# Side-chain replacements in a minibinder against a RelE/ParE family toxin

The target is a bacterial type II toxin-antitoxin system RelE/ParE family toxin: MMHPSSKSPLTRLVYDGRVLRIEFYVAPNGTAPAEDWLEQLSVAAQQKFAALFVRMGDTGKIWNERKFKHLTGTDQLFEFKVEADRILCFFFVGRRLILMHGFRKAVDKTPQREIDRAEAYKKDFEGRARYEN

The starting binder has 66 residues: NREKILKQLASAQKTMEELVPQIKKAFEKLKKNGGTNKEDIKEFNDLVEDFDEVAGLYEHYYKQLQ

A model of the two together, with the target as the first chain:
Amino acid sequence: MMHPSSKSPLTRLVYDGRVLRIEFYVAPNGTAPAEDWLEQLSVAAQQKFAALFVRMGDTGKIWNERKFKHLTGTDQLFEFKVEADRILCFFFVGRRLILMHGFRKAVDKTPQREIDRAEAYKKDFEGRARYEN
Amino acid sequence: NREKILKQLASAQKTMEELVPQIKKAFEKLKKNGGTNKEDIKEFNDLVEDFDEVAGLYEHYYKQLQ
Repeated sequence: MMHPSSKSPLTRLVYDGRVLRIEFYVAPNGTAPAEDWLEQLSVAAQQKFAALFVRMGDTGKIWNERKFKHLTGTDQLFEFKVEADRILCFFFVGRRLILMHGFRKAVDKTPQREIDRAEAYKKDFEGRARYEN
Repeated sequence: NREKILKQLASAQKTMEELVPQIKKAFEKLKKNGGTNKEDIKEFNDLVEDFDEVAGLYEHYYKQLQ
């Protein structure tokens, strides 16, 4: 059965915090790139990211730029940081933080392809969110 | 989903246990270098912060069993 609502899970819940709701972006094909990548990390890295998501959900802020920061040169992209690993995200209306995808940073600069990828996911999410189910 | 929560508690606990020797090592390095080296202070503080954050995660999982 093909209903418009049956093809539009936009996200998967990570943590519904006191201040922010943290969610994995889900692509139209049903994959969640940030979730899939996170599951490939060591247990310790997974737990450190999960702890940051809980802290962000409950406080709305992480002051330590070695753990969370705005991505310079972009409009609305932010990154969570654990060691060399990064998860790109953006804030959305309704106190929501959308986790788009992760990658391992091999150099000091975030590669442009990771920025472009995150922008594409953000545009897809925003386009589908406008239809209001 | 009690089994999933118990697995997460165990993972958080293991992560905290692995952080303890790292914190101790960072503290001893900080002391050895006089206690004022900015990079040593940041390393120590970051590890303590990691521990505190994972302890909060542990508490989060624990509350789900109540």

The site on the target comprises a helical surface (V43, A44, Q47, K48, A50, A51, L52, V54 and R55), the strand residue Y15, and the loop residues N64, R66 and K67. All structures and binding outcomes here are computational estimates, and none has been measured.

At the start, binder helix 1 meets target Q47 through Q8, S11 and T15. On helix 2, the acidic D46, E49, D50 and E53 face the target's basic K48, R55, R66 and K67. Farther along, binder L57 lies against target Q47, A50 and A51, and binder H60 against target Y15. Each variant is made from, and compared with, the best design so far, called the incumbent.

## K63R

What does K63R do on helix 2? Predicted binding is essentially unchanged, and the starting design remains the incumbent. Neither lysine nor arginine keeps a steady contact with the target here, and the positive charge is conserved.

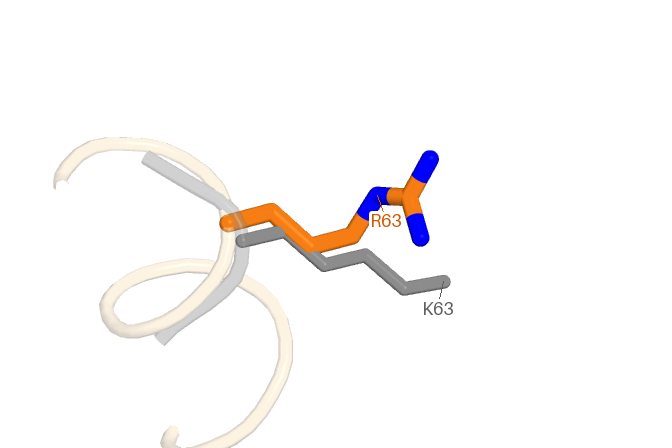
K63R is shown with the old side chain gray and the new one orange; target residues, blue in close-ups, are too distant to be drawn. Throughout, dashed lines are the polar contacts of just the one model drawn; the text counts only contacts that most of the models share.

## D46V/L57M

How does the helix 2 pair D46V/L57M fare? Predicted affinity falls sharply, and the incumbent stays. Binder D46 hydrogen-bonds to target N64 and forms a salt bridge with R66, neither of which a valine side chain can do. Methionine may also fit differently from leucine against target Q47, A50 and A51. The variant cannot be placed reliably on the target, so its contacts are unknown.

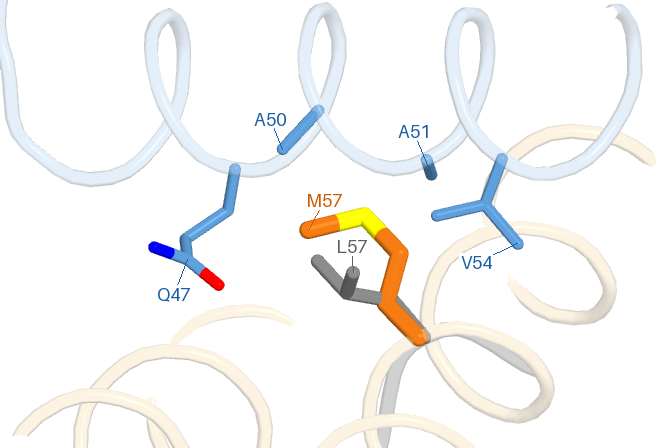
L57M is overlaid on the earlier design's pose, beside target Q47, A50, A51 and V54.

## D46L/E53R

What follows from D46L/E53R, also on helix 2? The calculation strongly disfavors it, and it is dropped. Leucine removes the charge that pairs with target R66, while arginine puts a positive charge where E53 pairs with target R55 and K67. Poorer charge matching is a plausible cause, though no dependable bound structure emerges.

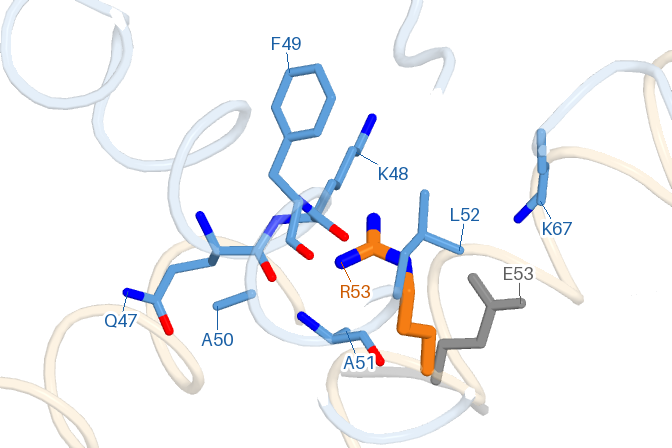
E53R is laid onto the earlier pose, with target Q47 through L52 and K67.

## E18D/E49T

What happens with E18D/E49T, a replacement on each helix? Predicted binding is reduced, so neither is kept. Binder E18 only grazes target A44, and D18 has no lasting contact. Binder E49 forms salt bridges with target R55 and K67 and a hydrogen bond with N64, whereas the short, neutral T49 hardly reaches K67. That makes E49T the likelier cause, although it is not tested alone.

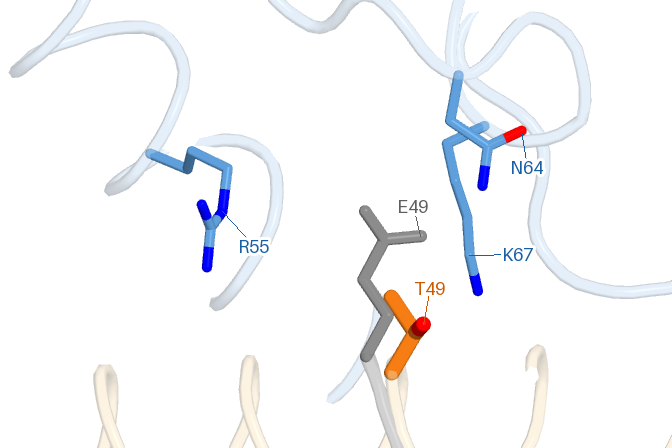
E49T appears with target R55, N64 and K67.

## V54L

How does V54L on binder helix 2 affect the design? Predicted affinity rises, and this variant becomes the incumbent. Valine only skims target K48 and A51, while the longer leucine settles against Q47 and A51, probably filling the space better. Elsewhere, binder Y61 gains a hydrogen bond to target Q47 and binder E53 gains packing against target K67, while binder E49 loses its salt bridge to that lysine.

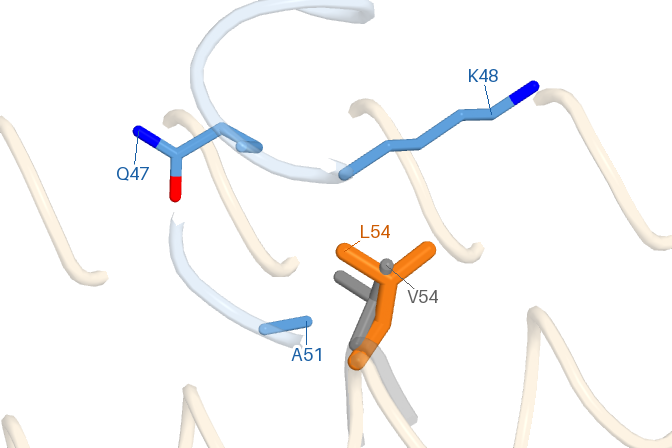
Binder V54L is drawn with target Q47, K48 and A51.

## A12S/G56V

What comes of A12S/G56V, on helices 1 and 2 respectively? The modelled interaction gets stronger, and both replacements are carried forward. The contacts do not explain why. Before and after, binder position 12 just brushes target Q47 and position 56 just brushes target V54, and the hydrogen bond from binder Y61 to target Q47 is lost.

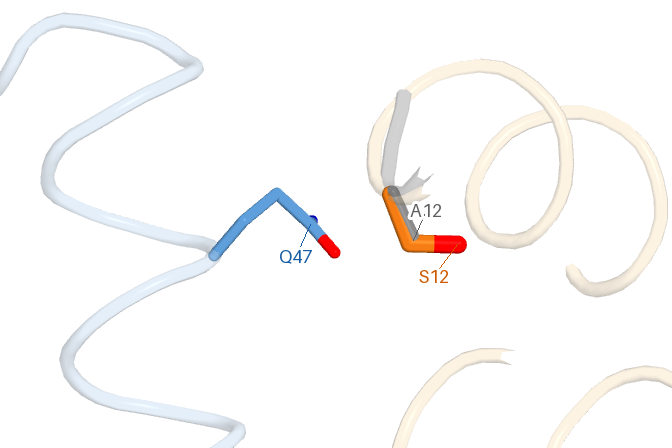
A12S is shown beside target Q47.

## Q8F

What is the effect of Q8F on helix 1? Predicted binding is greatly reduced, and the incumbent keeps its glutamine. Binder Q8 hydrogen-bonds to target Q47, but phenylalanine has no polar group for that role and makes only a glancing contact. Binder D46 also loses its packing against target R66. The result suggests that a polar partner for Q47 matters more here than hydrophobic bulk.

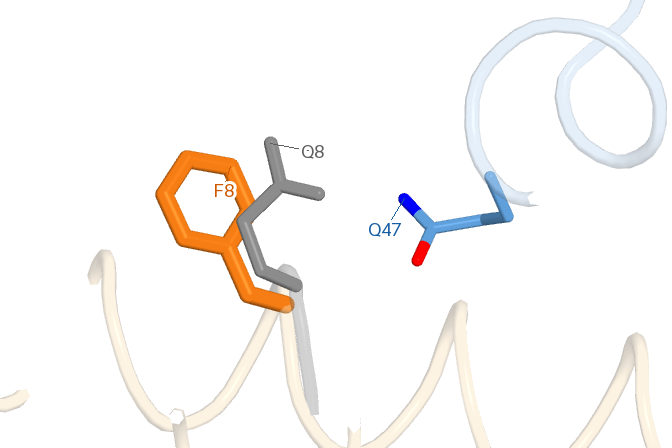
Q8F is pictured with target Q47.

## S11D/K42N

Where does S11D/K42N take the design? Predicted binding is improved, making this the new incumbent. On helix 1, S11 rests against target Q47, and D11 extends that contact to V43. On helix 2, K42 holds a positive charge close to target R66, while N42 keeps the packing without the charge. Broader contact and relief of repulsion may both contribute.

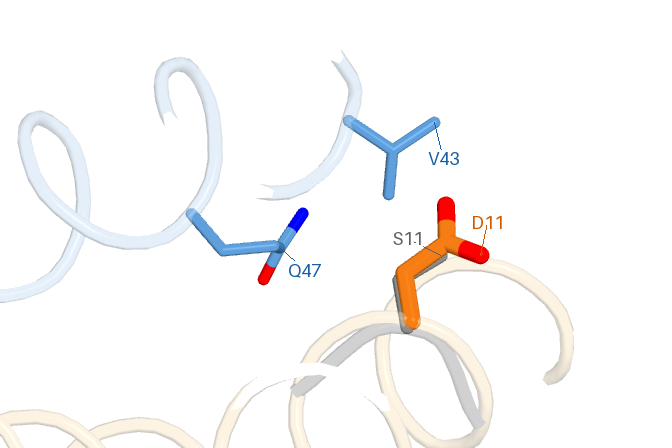
S11D is shown with target V43 and Q47.

## D46K/L54A

How does D46K/L54A on helix 2 compare? Predicted affinity drops steeply, and the pair is discarded. Lysine would bring a like charge to target R66 in place of the D46 salt bridge, and alanine would shorten the binder's reach toward target Q47 and A51. Either could hurt, but there is no trustworthy model of this complex to inspect.

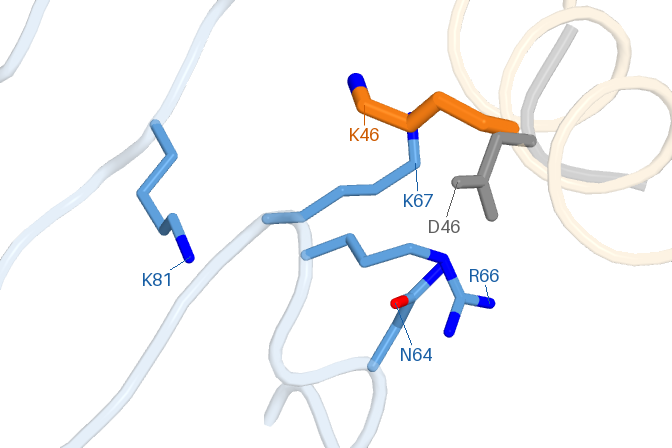
D46K is superimposed on the earlier pose, with target N64, R66, K67 and K81.

## E53I/H60K

What does the helix 2 combination E53I/H60K bring? Predicted affinity stays about level, and the incumbent stands. Binder position 53 gives up salt bridges with target R55 and K67 for nonpolar contact with A51 and L52. At binder position 60, histidine lies against target Y15, whereas lysine hydrogen-bonds to it, touches target V54 and forms a salt bridge with target D58. The new contacts may offset the lost ones.

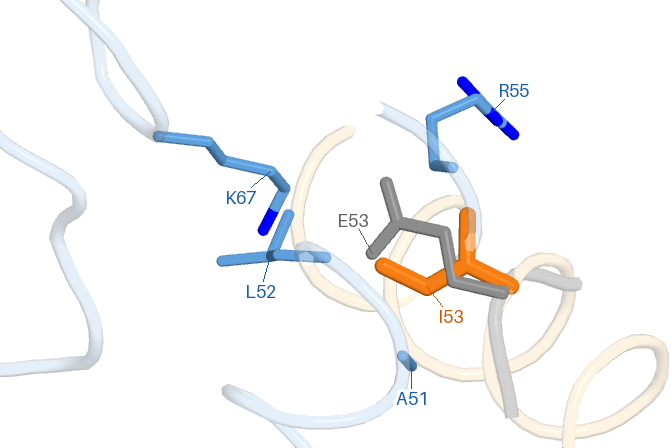
E53I appears among target A51, L52, R55 and K67.

## N42D

What results from N42D on helix 2? The modelled interaction is about as strong as before, so N42 stays. Aspartate keeps the packing against target R66 and adds a salt bridge to it. However, binder K38 now sits near that same positive arginine, and binder E53 loses packing against target K67, which may cancel any benefit.

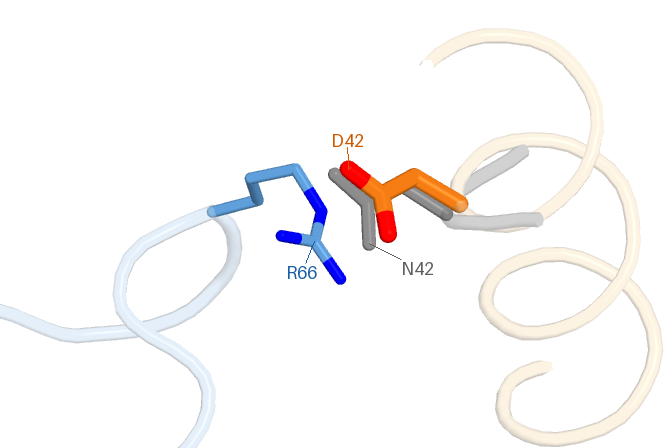
N42D is drawn beside target R66.

## E18A

How does the design respond to E18A on helix 1? Predicted binding is roughly unchanged, and the replacement is not adopted. Glutamate has only a marginal contact with target A44 and alanine has no persistent one, consistent with a position at the edge of the interface.

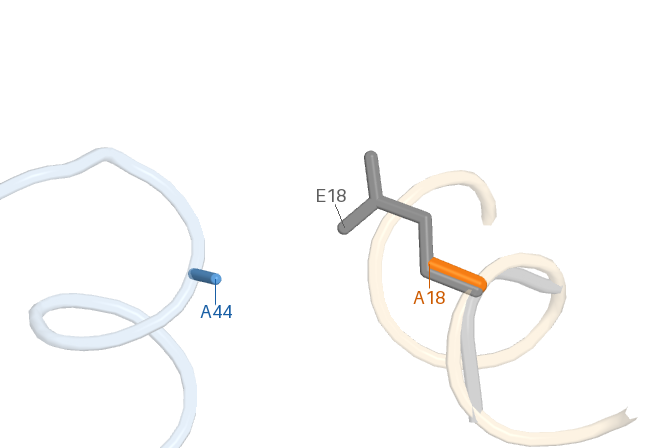
E18A is shown with target A44.

## D46N/D50K

What happens when helix 2 carries D46N/D50K? The variant is heavily disfavored by the calculation and is set aside. Asparagine resembles D46 in shape but lacks the charge that pairs with target R66. Lysine reverses the charge of D50, which forms salt bridges with target K48 and K67. Electrostatic mismatch is a reasonable inference, though the variant's placement is too uncertain to show new contacts.

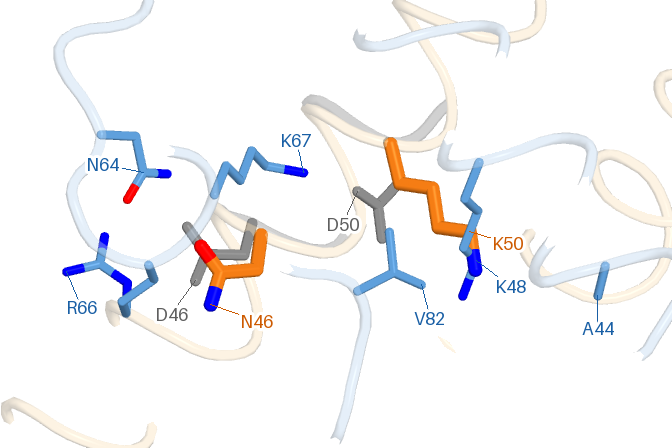
D46N/D50K is overlaid on the earlier pose, with target residues including K48, N64, R66 and K67.

## S12H/H60M

How does S12H/H60M, spanning both helices, turn out? The modelled interaction gets much weaker, and the incumbent is retained. Binder H12 presses against target Q47, which serine only brushed, and M60 keeps histidine's contact with target Y15 while adding target V54. Around Q47, binder Q8 loses its hydrogen bond, D11 loses its packing, and T15 trades packing for a hydrogen bond. The bulkier H12 may disturb this cluster, but a cost from M60 cannot be excluded.

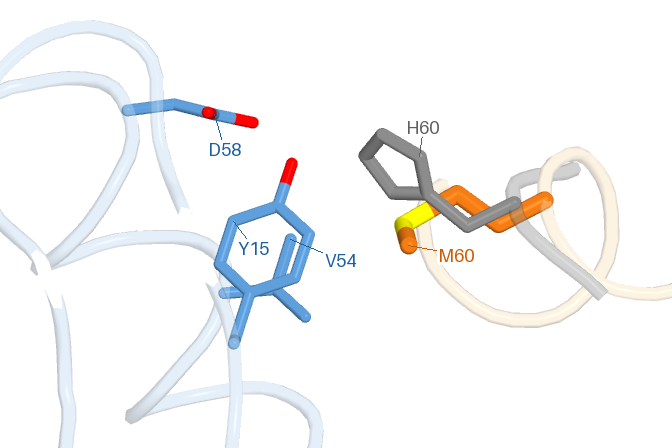
H60M appears with target Y15, V54 and D58.

## L57W/H60W

What does L57W/H60W do on helix 2? Predicted affinity falls a long way, and neither tryptophan is kept. Binder L57 fits against target Q47, A50 and A51, while W57 hydrogen-bonds to Q47 and covers target A50, A51 and V54. W60 stays against target Y15, as histidine does. Binder D50 gains packing with target K48, and E53 loses it with target K67. These contacts do not readily explain the fall, though the large rings may strain the fit.

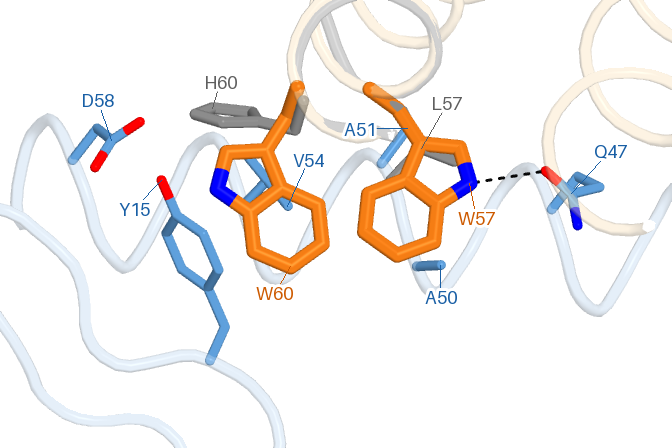
L57W/H60W is shown with target Y15, Q47, A50, A51, V54 and D58.

## H60F

What is the outcome of H60F on helix 2? Predicted binding is about the same, and the incumbent keeps H60. Phenylalanine lies against target Y15 as histidine does, suggesting that either ring can serve. Binder E53 loses packing against target K67 here too, so that loss alone is unlikely to explain the tryptophan result.

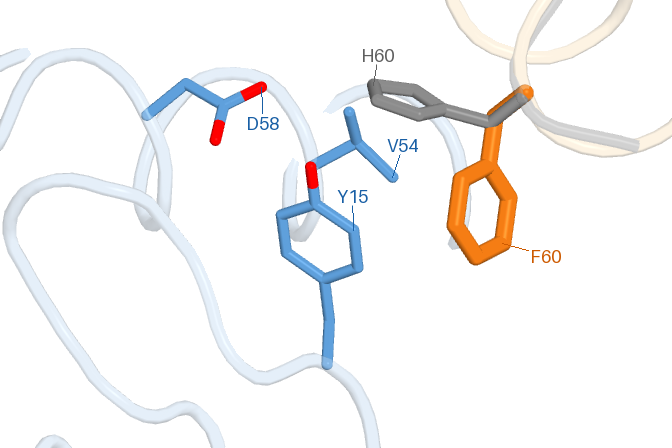
H60F is drawn with target Y15, V54 and D58.

## S11D/A12S/K42N/V54L/G56V

Which design is best overall? It is the incumbent carrying S11D/A12S/K42N/V54L/G56V. Its predicted binding is greatly improved over the start, and its interface is modelled with confidence.

Its sequence is: NREKILKQLADSQKTMEELVPQIKKAFEKLKKNGGTNKEDINEFNDLVEDFDELAVLYEHYYKQLQ

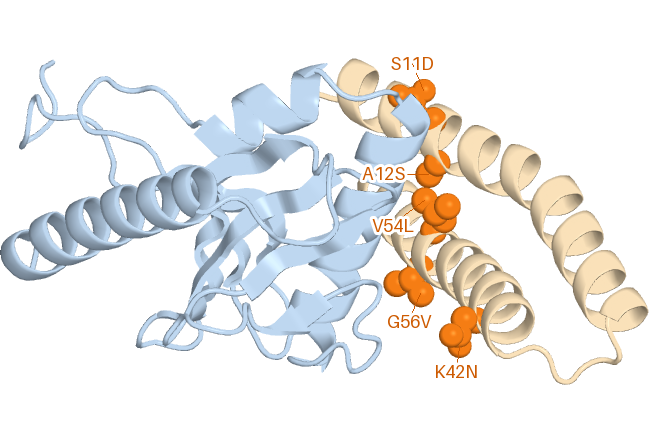
The whole final complex shows the target in pale blue and the binder in pale orange, with side chains that differ from the start as orange spheres.

What does this target want from a binder? The predictions favor an acidic face on helix 2, with binder D46 meeting target N64 and R66, E49 meeting R55 and N64, and D50 meeting K48 and K67. Every variant that replaces D46 fares far worse, although each carries a second replacement. Binder E53 pairs with target R55 and K67, but isoleucine is tolerated there alongside H60K. At binder position 42, next to target R66, asparagine and aspartate do about equally well.

Against target Q47, A50 and A51, the predictions favor medium-sized nonpolar side chains, with leucine at binder positions 54 and 57. Histidine or phenylalanine at binder position 60 suits target Y15. On helix 1, they favor the polar Q8, D11 and T15 around target Q47. Binder S12 and V56 are favored as a pair, for reasons the contacts leave open.

The calculations argue against stripping acidic side chains from binder positions 46, 49 and 50, against phenylalanine at position 8, and against the combinations S12H/H60M and L57W/H60W, whose new contacts come with much weaker predicted binding.